User: The target is damage-inducible protein DinB from Shouchella.

Target sequence: MNAQAHRLYDYHVWANNKVFAHLNAQEEGLLTRQVTSVFSSIAEVLTHIYTADITWLNVMQGKNFNEIVEIKTEKSKQVAGAPLAVYQEAYQEIAQNFRQFFAANDLSRPIEIEHRRFGKLVCPLEDLVFHVANHGTYHRGNITAMLRQLGLTGVPTDYVFFKYL

Starting minibinder: SIEEAILDLARRNDFPRLRDLLFALSSVAASPESVRRFFARAFELHADNPLAYDAARHAQEDALFGNPRSARRALLEWLRRR

Structure prediction before any mutation:
Amino acid sequence: MNAQAHRLYDYHVWANNKVFAHLNAQEEGLLTRQVTSVFSSIAEVLTHIYTADITWLNVMQGKNFNEIVEIKTEKSKQVAGAPLAVYQEAYQEIAQNFRQFFAANDLSRPIEIEHRRFGKLVCPLEDLVFHVANHGTYHRGNITAMLRQLGLTGVPTDYVFFKYL
Amino acid sequence: SIEEAILDLARRNDFPRLRDLLFALSSVAASPESVRRFFARAFELHADNPLAYDAARHAQEDALFGNPRSARRALLEWLRRR
Repeated sequence: MNAQAHRLYDYHVWANNKVFAHLNAQEEGLLTRQVTSVFSSIAEVLTHIYTADITWLNVMQGKNFNEIVEIKTEKSKQVAGAPLAVYQEAYQEIAQNFRQFFAANDLSRPIEIEHRRFGKLVCPLEDLVFHVANHGTYHRGNITAMLRQLGLTGVPTDYVFFKYL
Repeated sequence: SIEEAILDLARRNDFPRLRDLLFALSSVAASPESVRRFFARAFELHADNPLAYDAARHAQEDALFGNPRSARRALLEWLRRR
């Protein structure tokens, strides 16, 4: 159902903005400060969320596998290690692109992905929107854990608080 | 062995390199079934090390649309140092 997918994507944007607001209130150099994790820094997590969002939008748009790998690689290079404002601008751009895609497409429409490493997947486009929001939530949890490791407060992004808005 | 090298990276807390190594190794698998077996083994190998397990999970995500050239270079550099 399109209304649920739109609402879940709105949540994803809201939650990202909560993270940016919190990070904007912190000391310079926080984004690249080293942590013991799969991601070496908060900046690497921000890059990962961004490029994953780009990747899945391009999947939804029907781009071929090699195109997606190249686009992901280019976009990663454009933001890697940049100041927070660059990440905020990039996240605003991808959100605008998602909303343009939603306006032009029926999200109940099925898509088929033939992946050389994982095989065939058939699902409605809205399931990939769900994946984007869910993936973002997972990694926003990673950012909260990194903040706590660095002695800072985390970022409350529970879905239910979005619902109370 | 490759497995010993994987466990050594986990013991050294080098989780970003462990992620890259696991992705690079998975990228040479010939079939979806081989990829499934590779990651099932990686998860089993790291079941008792949460951050290493997480590195394997992210390597699996990398296998979706990650750039194998970067991971391959990391693997070649690591092999050169052994």

Reply: Every structure and outcome here is a computed prediction, not a measurement.

User: The first mutant is p.Val35Ile/p.Arg57Leu. Binder Val35 rests against target Arg117 and Phe118, and binder Arg57 against target Tyr138. How does it fare?

Reply: It is inferior by the score to the parent, the best design so far, and has no reliable pose. Extra bulk at 35 or the missing arginine could be responsible.

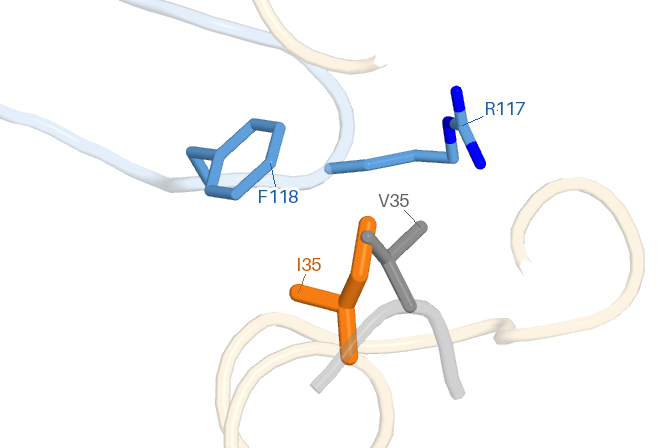
Binder p.Val35Ile beside target Arg117 and Phe118, with the old side chain gray, the new orange and target residues blue. In every panel, a dashed line is a polar contact in that particular model; the text follows the consensus of the predictions, so the two can differ.

User: What about p.Ser34Ala, in helix 3, where serine makes no steady target contact?

Reply: The score is essentially unchanged, so the parent stays. Alanine also makes no lasting contact, which probably explains the tie.

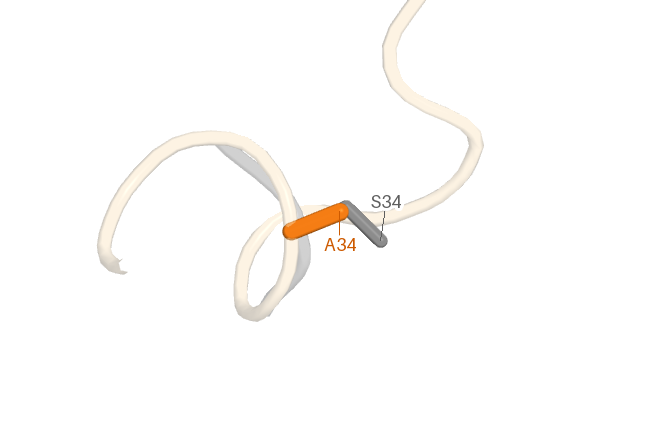
Binder p.Ser34Ala, with no target residue close enough to draw.

User: Next is p.Leu64Ser, in helix 4. This leucine lies against target Phe118 and has a backbone hydrogen bond with target His115.

Reply: The mutant scores as inferior and cannot be placed confidently. Serine keeps the same backbone, so lost hydrophobic packing is the likelier cause.

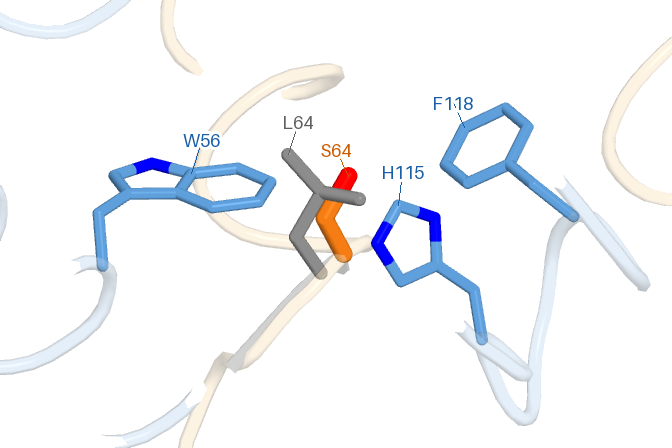
Binder p.Leu64Ser near target Trp56, His115 and Phe118.

User: And p.Ala55Leu/p.Leu64Arg? Binder Ala55 grazes target Val38, while Leu64 meets target His115 and Phe118.

Reply: It is far inferior by the score, with no dependable pose. Leucine may crowd position 55, or charged arginine may suit the aromatic surface poorly.

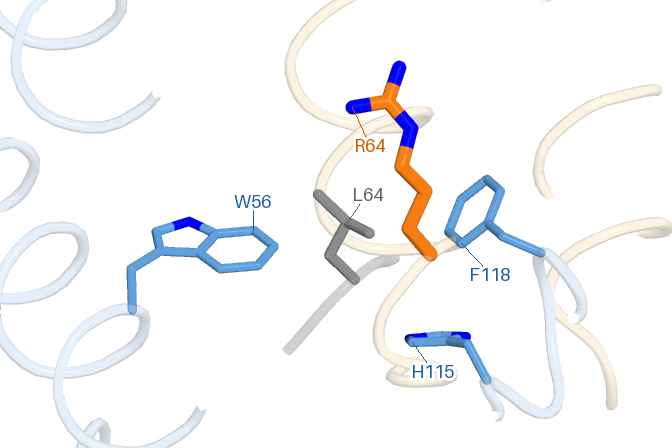
Binder p.Leu64Arg laid onto the parent's pose, near target Trp56, His115 and Phe118.

User: What does p.Leu51Asp/p.Ala63Tyr do? Binder Leu51 brushes target Thr36 and Val38. Binder Ala63 touches target Phe118 and has a backbone hydrogen bond with target Arg117.

Reply: The score marks it far inferior, and its placement is uncertain. Tyrosine may be too large for alanine's space, though the new charge at 51 could also matter.

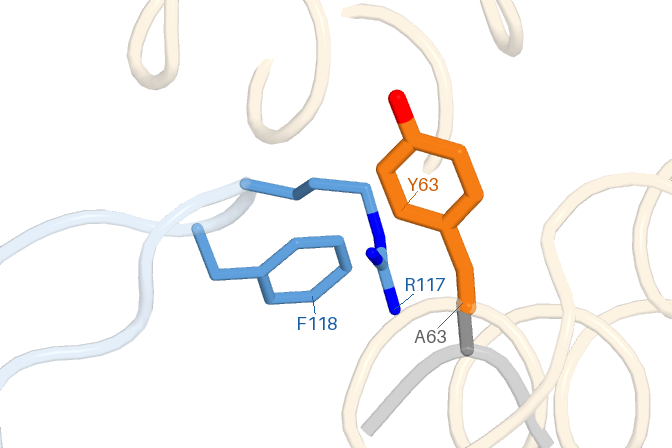
Binder p.Ala63Tyr beside target Arg117 and Phe118.

User: Consider p.Glu61Asp/p.Asn67Arg. Binder Glu61 hydrogen-bonds to target His48 and His135, and binder Asn67 grazes target Val69.

Reply: This mutant is far inferior and yields no trustworthy pose. Aspartate, one carbon shorter, may fail to reach both histidines, but the arginine's effect cannot be separated out.

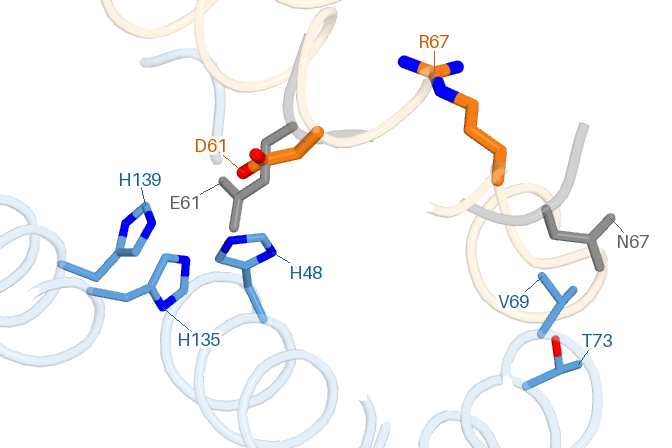
Binder p.Glu61Asp/p.Asn67Arg with target His48, Val69, Thr73 and His135.

User: How about p.Ser70Arg/p.Trp78Tyr? Neither of these helix 5 residues contacts the target steadily.

Reply: It scores about level with the parent, which stays. Neither new side chain engages the target consistently, presumably leaving the interface undisturbed.

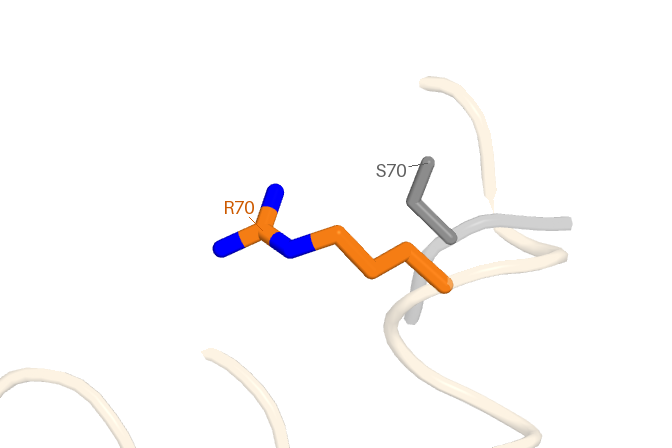
Binder p.Ser70Arg, with no target residue within drawing range.

User: Next is p.Pro32Arg/p.Leu64Asn. Binder Pro32 sits against target Arg117 and Phe118, and Leu64 against target His115 and Phe118.

Reply: By the score it is far inferior. No convincing pose emerges, plausibly because two nonpolar contacts around target Phe118 turn polar.

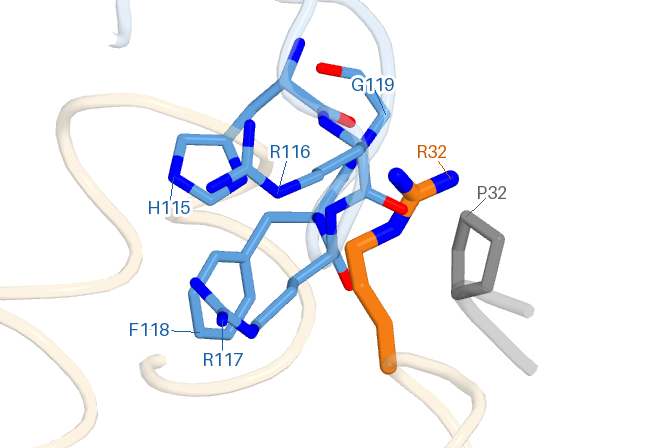
Binder p.Pro32Arg laid onto the parent's pose, beside target His115 through Gly119.

User: And p.Arg19Lys/p.Ala55Val? Binder Arg19 leans on target Val38 and Phe39, and Ala55 skims that same valine.

Reply: It comes out inferior, without a reliable pose. Lysine lacks arginine's flat guanidinium group, and valine is bulkier and less suited to helices than alanine; either could matter.

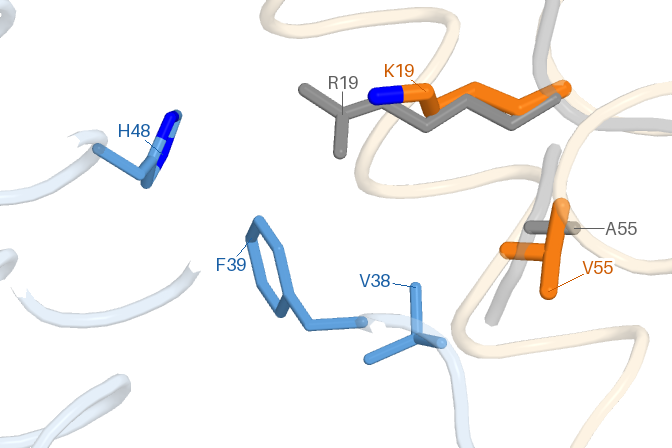
Binder p.Arg19Lys/p.Ala55Val near target Val38, Phe39 and His48.

User: What of p.Arg57Leu/p.Ser70Glu? Binder Arg57 lies against target Tyr138, while Ser70 has no steady partner.

Reply: It is superior by the score and becomes the parent. Binder Glu70 now meets target Thr73, Leu57 only grazes target Tyr138, and Glu61 loses its packing against target His135. Since Leu57 also appears in an inferior mutant, Glu70 is the likelier contributor, though neither is tested alone.

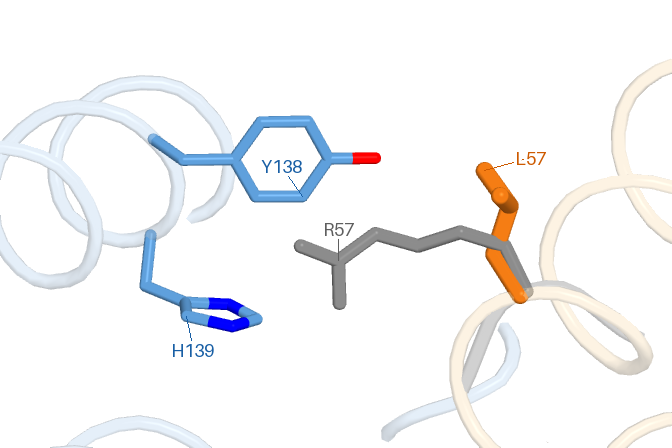
Binder p.Arg57Leu beside target Tyr138 and His139.

User: Now p.Ser26Thr/p.Gly66Ala. Both original residues brush target Arg117, and the glycine also skims target Val69 and Lys72.

Reply: The result is far inferior, with no credible placement. Such light contacts do not explain it, although the binder's loop may need a backbone shape that favors glycine.

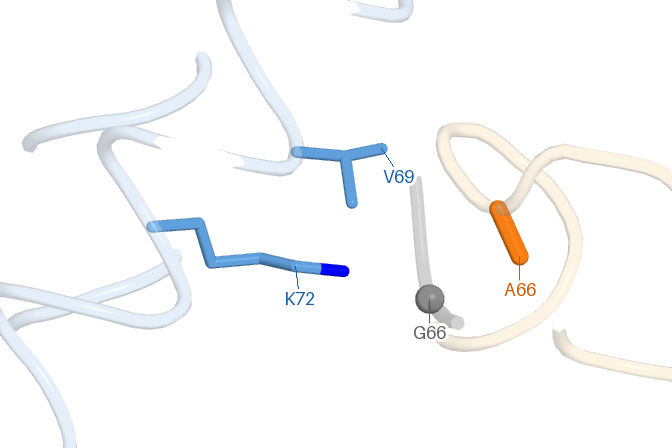
Binder p.Gly66Ala near target Val69 and Lys72.

User: What happens with p.His58Gln? This helix 4 histidine rests on target Val38 and Phe39.

Reply: The mutant scores as superior and is carried forward. Glutamine keeps both contacts and adds a hydrogen bond to target His48, so its flexible amide probably fits better. Binder Leu51 and Glu61 gain packing against target Thr36 and His135 respectively, while Arg19 loses target Phe39.

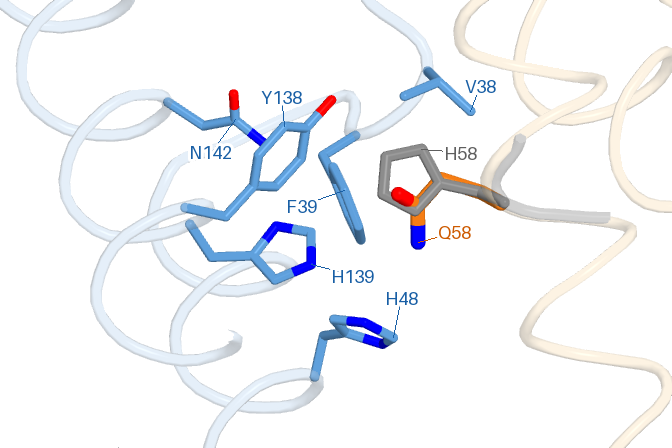
Binder p.His58Gln among target Val38, Phe39, His48 and Tyr138.

User: And p.Phe15Tyr/p.Ser27Val, in helix 2? Binder Phe15 covers target Thr36 and Ser37, and Ser27 grazes target Arg117.

Reply: Superior by the score, this becomes the parent. Binder Tyr15 also reaches target Val38, Val27 remains marginal, and Glu70 gains a salt bridge with target Lys77. The broader contact may help, but neither substitution can be credited alone.

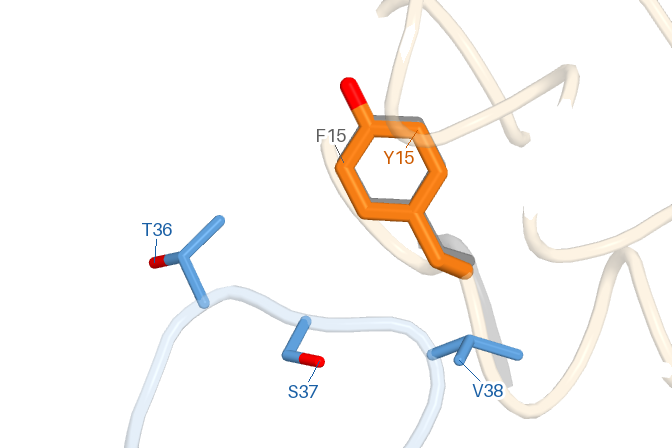
Binder p.Phe15Tyr against target Thr36, Ser37 and Val38.

User: How does p.Ala63Val/p.Phe65Leu fare? Binder Ala63 meets target Arg117 and Phe118. Binder Phe65 nestles among the target's Thr55, Trp56, Val59, Phe65 and Ile68.

Reply: It is inferior, so the parent stays. Binder Leu65 gains target Ala52 and a backbone hydrogen bond with target Lys72, but loses the target's Val59, Phe65 and Ile68. The backbone bond at binder 63 shifts from target Arg117 to His115. Despite new contacts elsewhere, binder Asn67 loses target Val69 and Thr73, and the Glu70 salt bridge disappears. Leucine may underfill the hydrophobic patch, or valine may displace the helix.

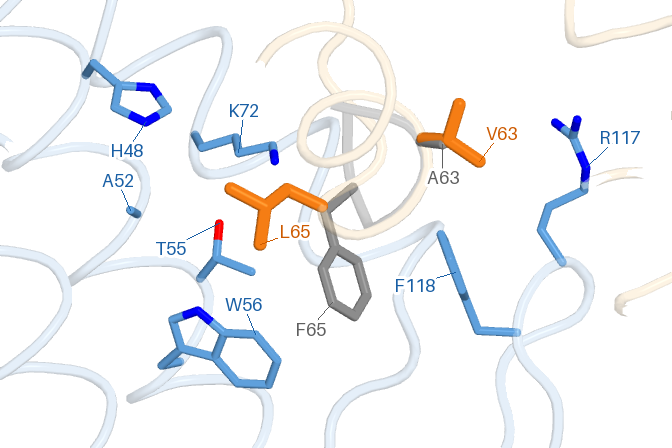
Binder p.Ala63Val/p.Phe65Leu with target Ala52, Thr55, Trp56, Arg117 and Phe118.

User: Next is p.Asp54Gln/p.Leu57Arg. Binder Asp54 rests on target Val38, and Leu57 brushes target Tyr138.

Reply: The score rates it superior, and both substitutions are kept. Restored Arg57 lies against target Tyr138, Gln54 only skims target Val38 and Tyr138, and the Glu70 salt bridge is lost. Arginine's contact with the aromatic ring may help, as might removing the charge at 54.

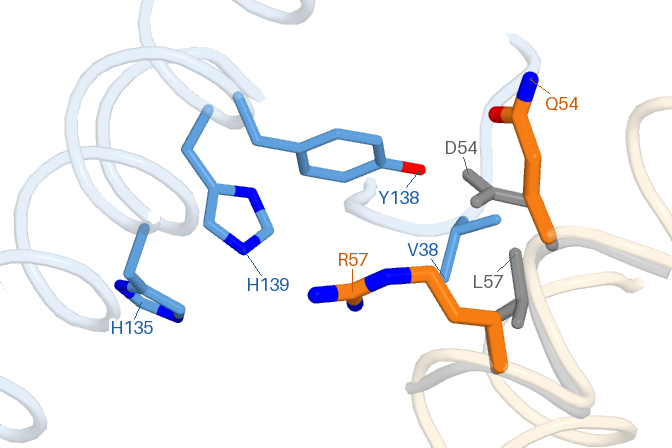
Binder p.Asp54Gln/p.Leu57Arg near target Val38, His135, Tyr138 and His139.

User: What about p.Asn13Glu, where a loop asparagine lightly touches target Thr36?

Reply: It roughly ties, and the parent is retained. Glutamate makes the same faint contact, probably too peripheral to matter.

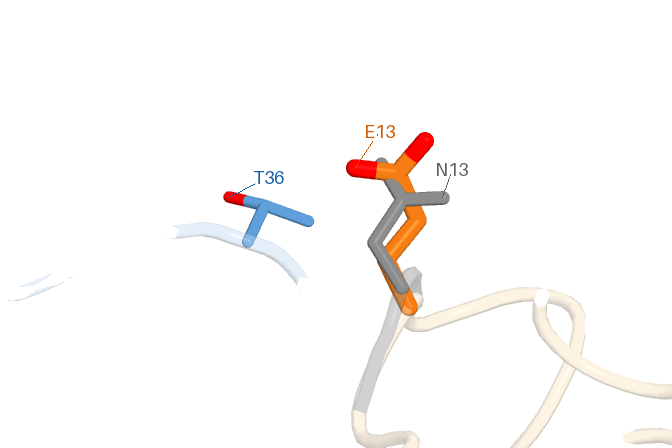
Binder p.Asn13Glu beside target Thr36.

User: And p.Gln58His/p.Asn67Asp? Binder Gln58 touches target Val38 and Phe39 and hydrogen-bonds to target His48. Binder Asn67 touches target Val69 and hydrogen-bonds to target Thr73.

Reply: It is far inferior by the score and is dropped. Both positions keep their packing, and new contacts appear, including binder His58 with target Tyr138. Both hydrogen bonds vanish, however, which likely outweighs those gains.

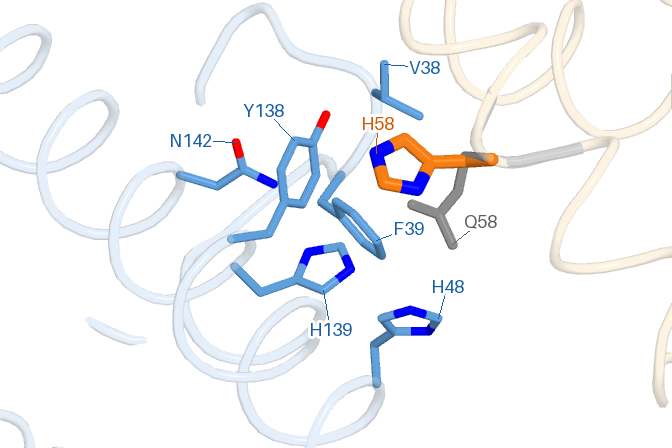
Binder p.Gln58His among target Val38, Phe39, His48 and Tyr138.

User: Which design is best overall?

Reply: The one carrying p.Phe15Tyr/p.Ser27Val/p.Asp54Gln/p.His58Gln/p.Ser70Glu, which is far superior to the start by the score and has a confidently predicted interface.

Its sequence: SIEEAILDLARRNDYPRLRDLLFALSVVAASPESVRRFFARAFELHADNPLAYQAARQAQEDALFGNPREARRALLEWLRRR

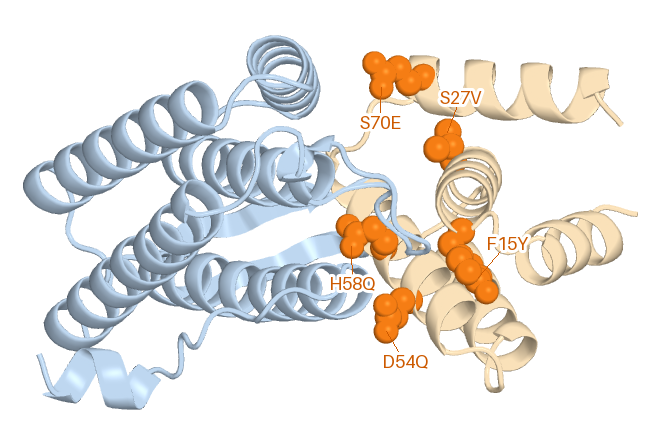
The final complex, target pale blue and binder pale orange, with side chains that differ from the start as orange spheres.

User: What does this target want from a binder?

Reply: The predictions favor an interface centered on binder helix 4. Single substitutions give the clearest evidence: glutamine over histidine at 58, reaching target His48, and hydrophobic leucine over serine at 64, against target Phe118.

Contacts and paired substitutions suggest the rest. The predictions favor a long acidic Glu61 for target His48 and His135, aromatic Phe65 for the patch around target Trp56, and compact nonpolar Pro32, Val35 and Ala63 around target Phe118. Binder Tyr15 and Arg19 cover the target's loop from Thr36 to Phe39, Arg57 meets target Tyr138, and the Asn67 amide bonds to target Thr73.

They argue against polar residues at binder 64 and, less certainly, against bulk at 55 or 63, shortening Glu61, adding charge at 67 or replacing Gly66.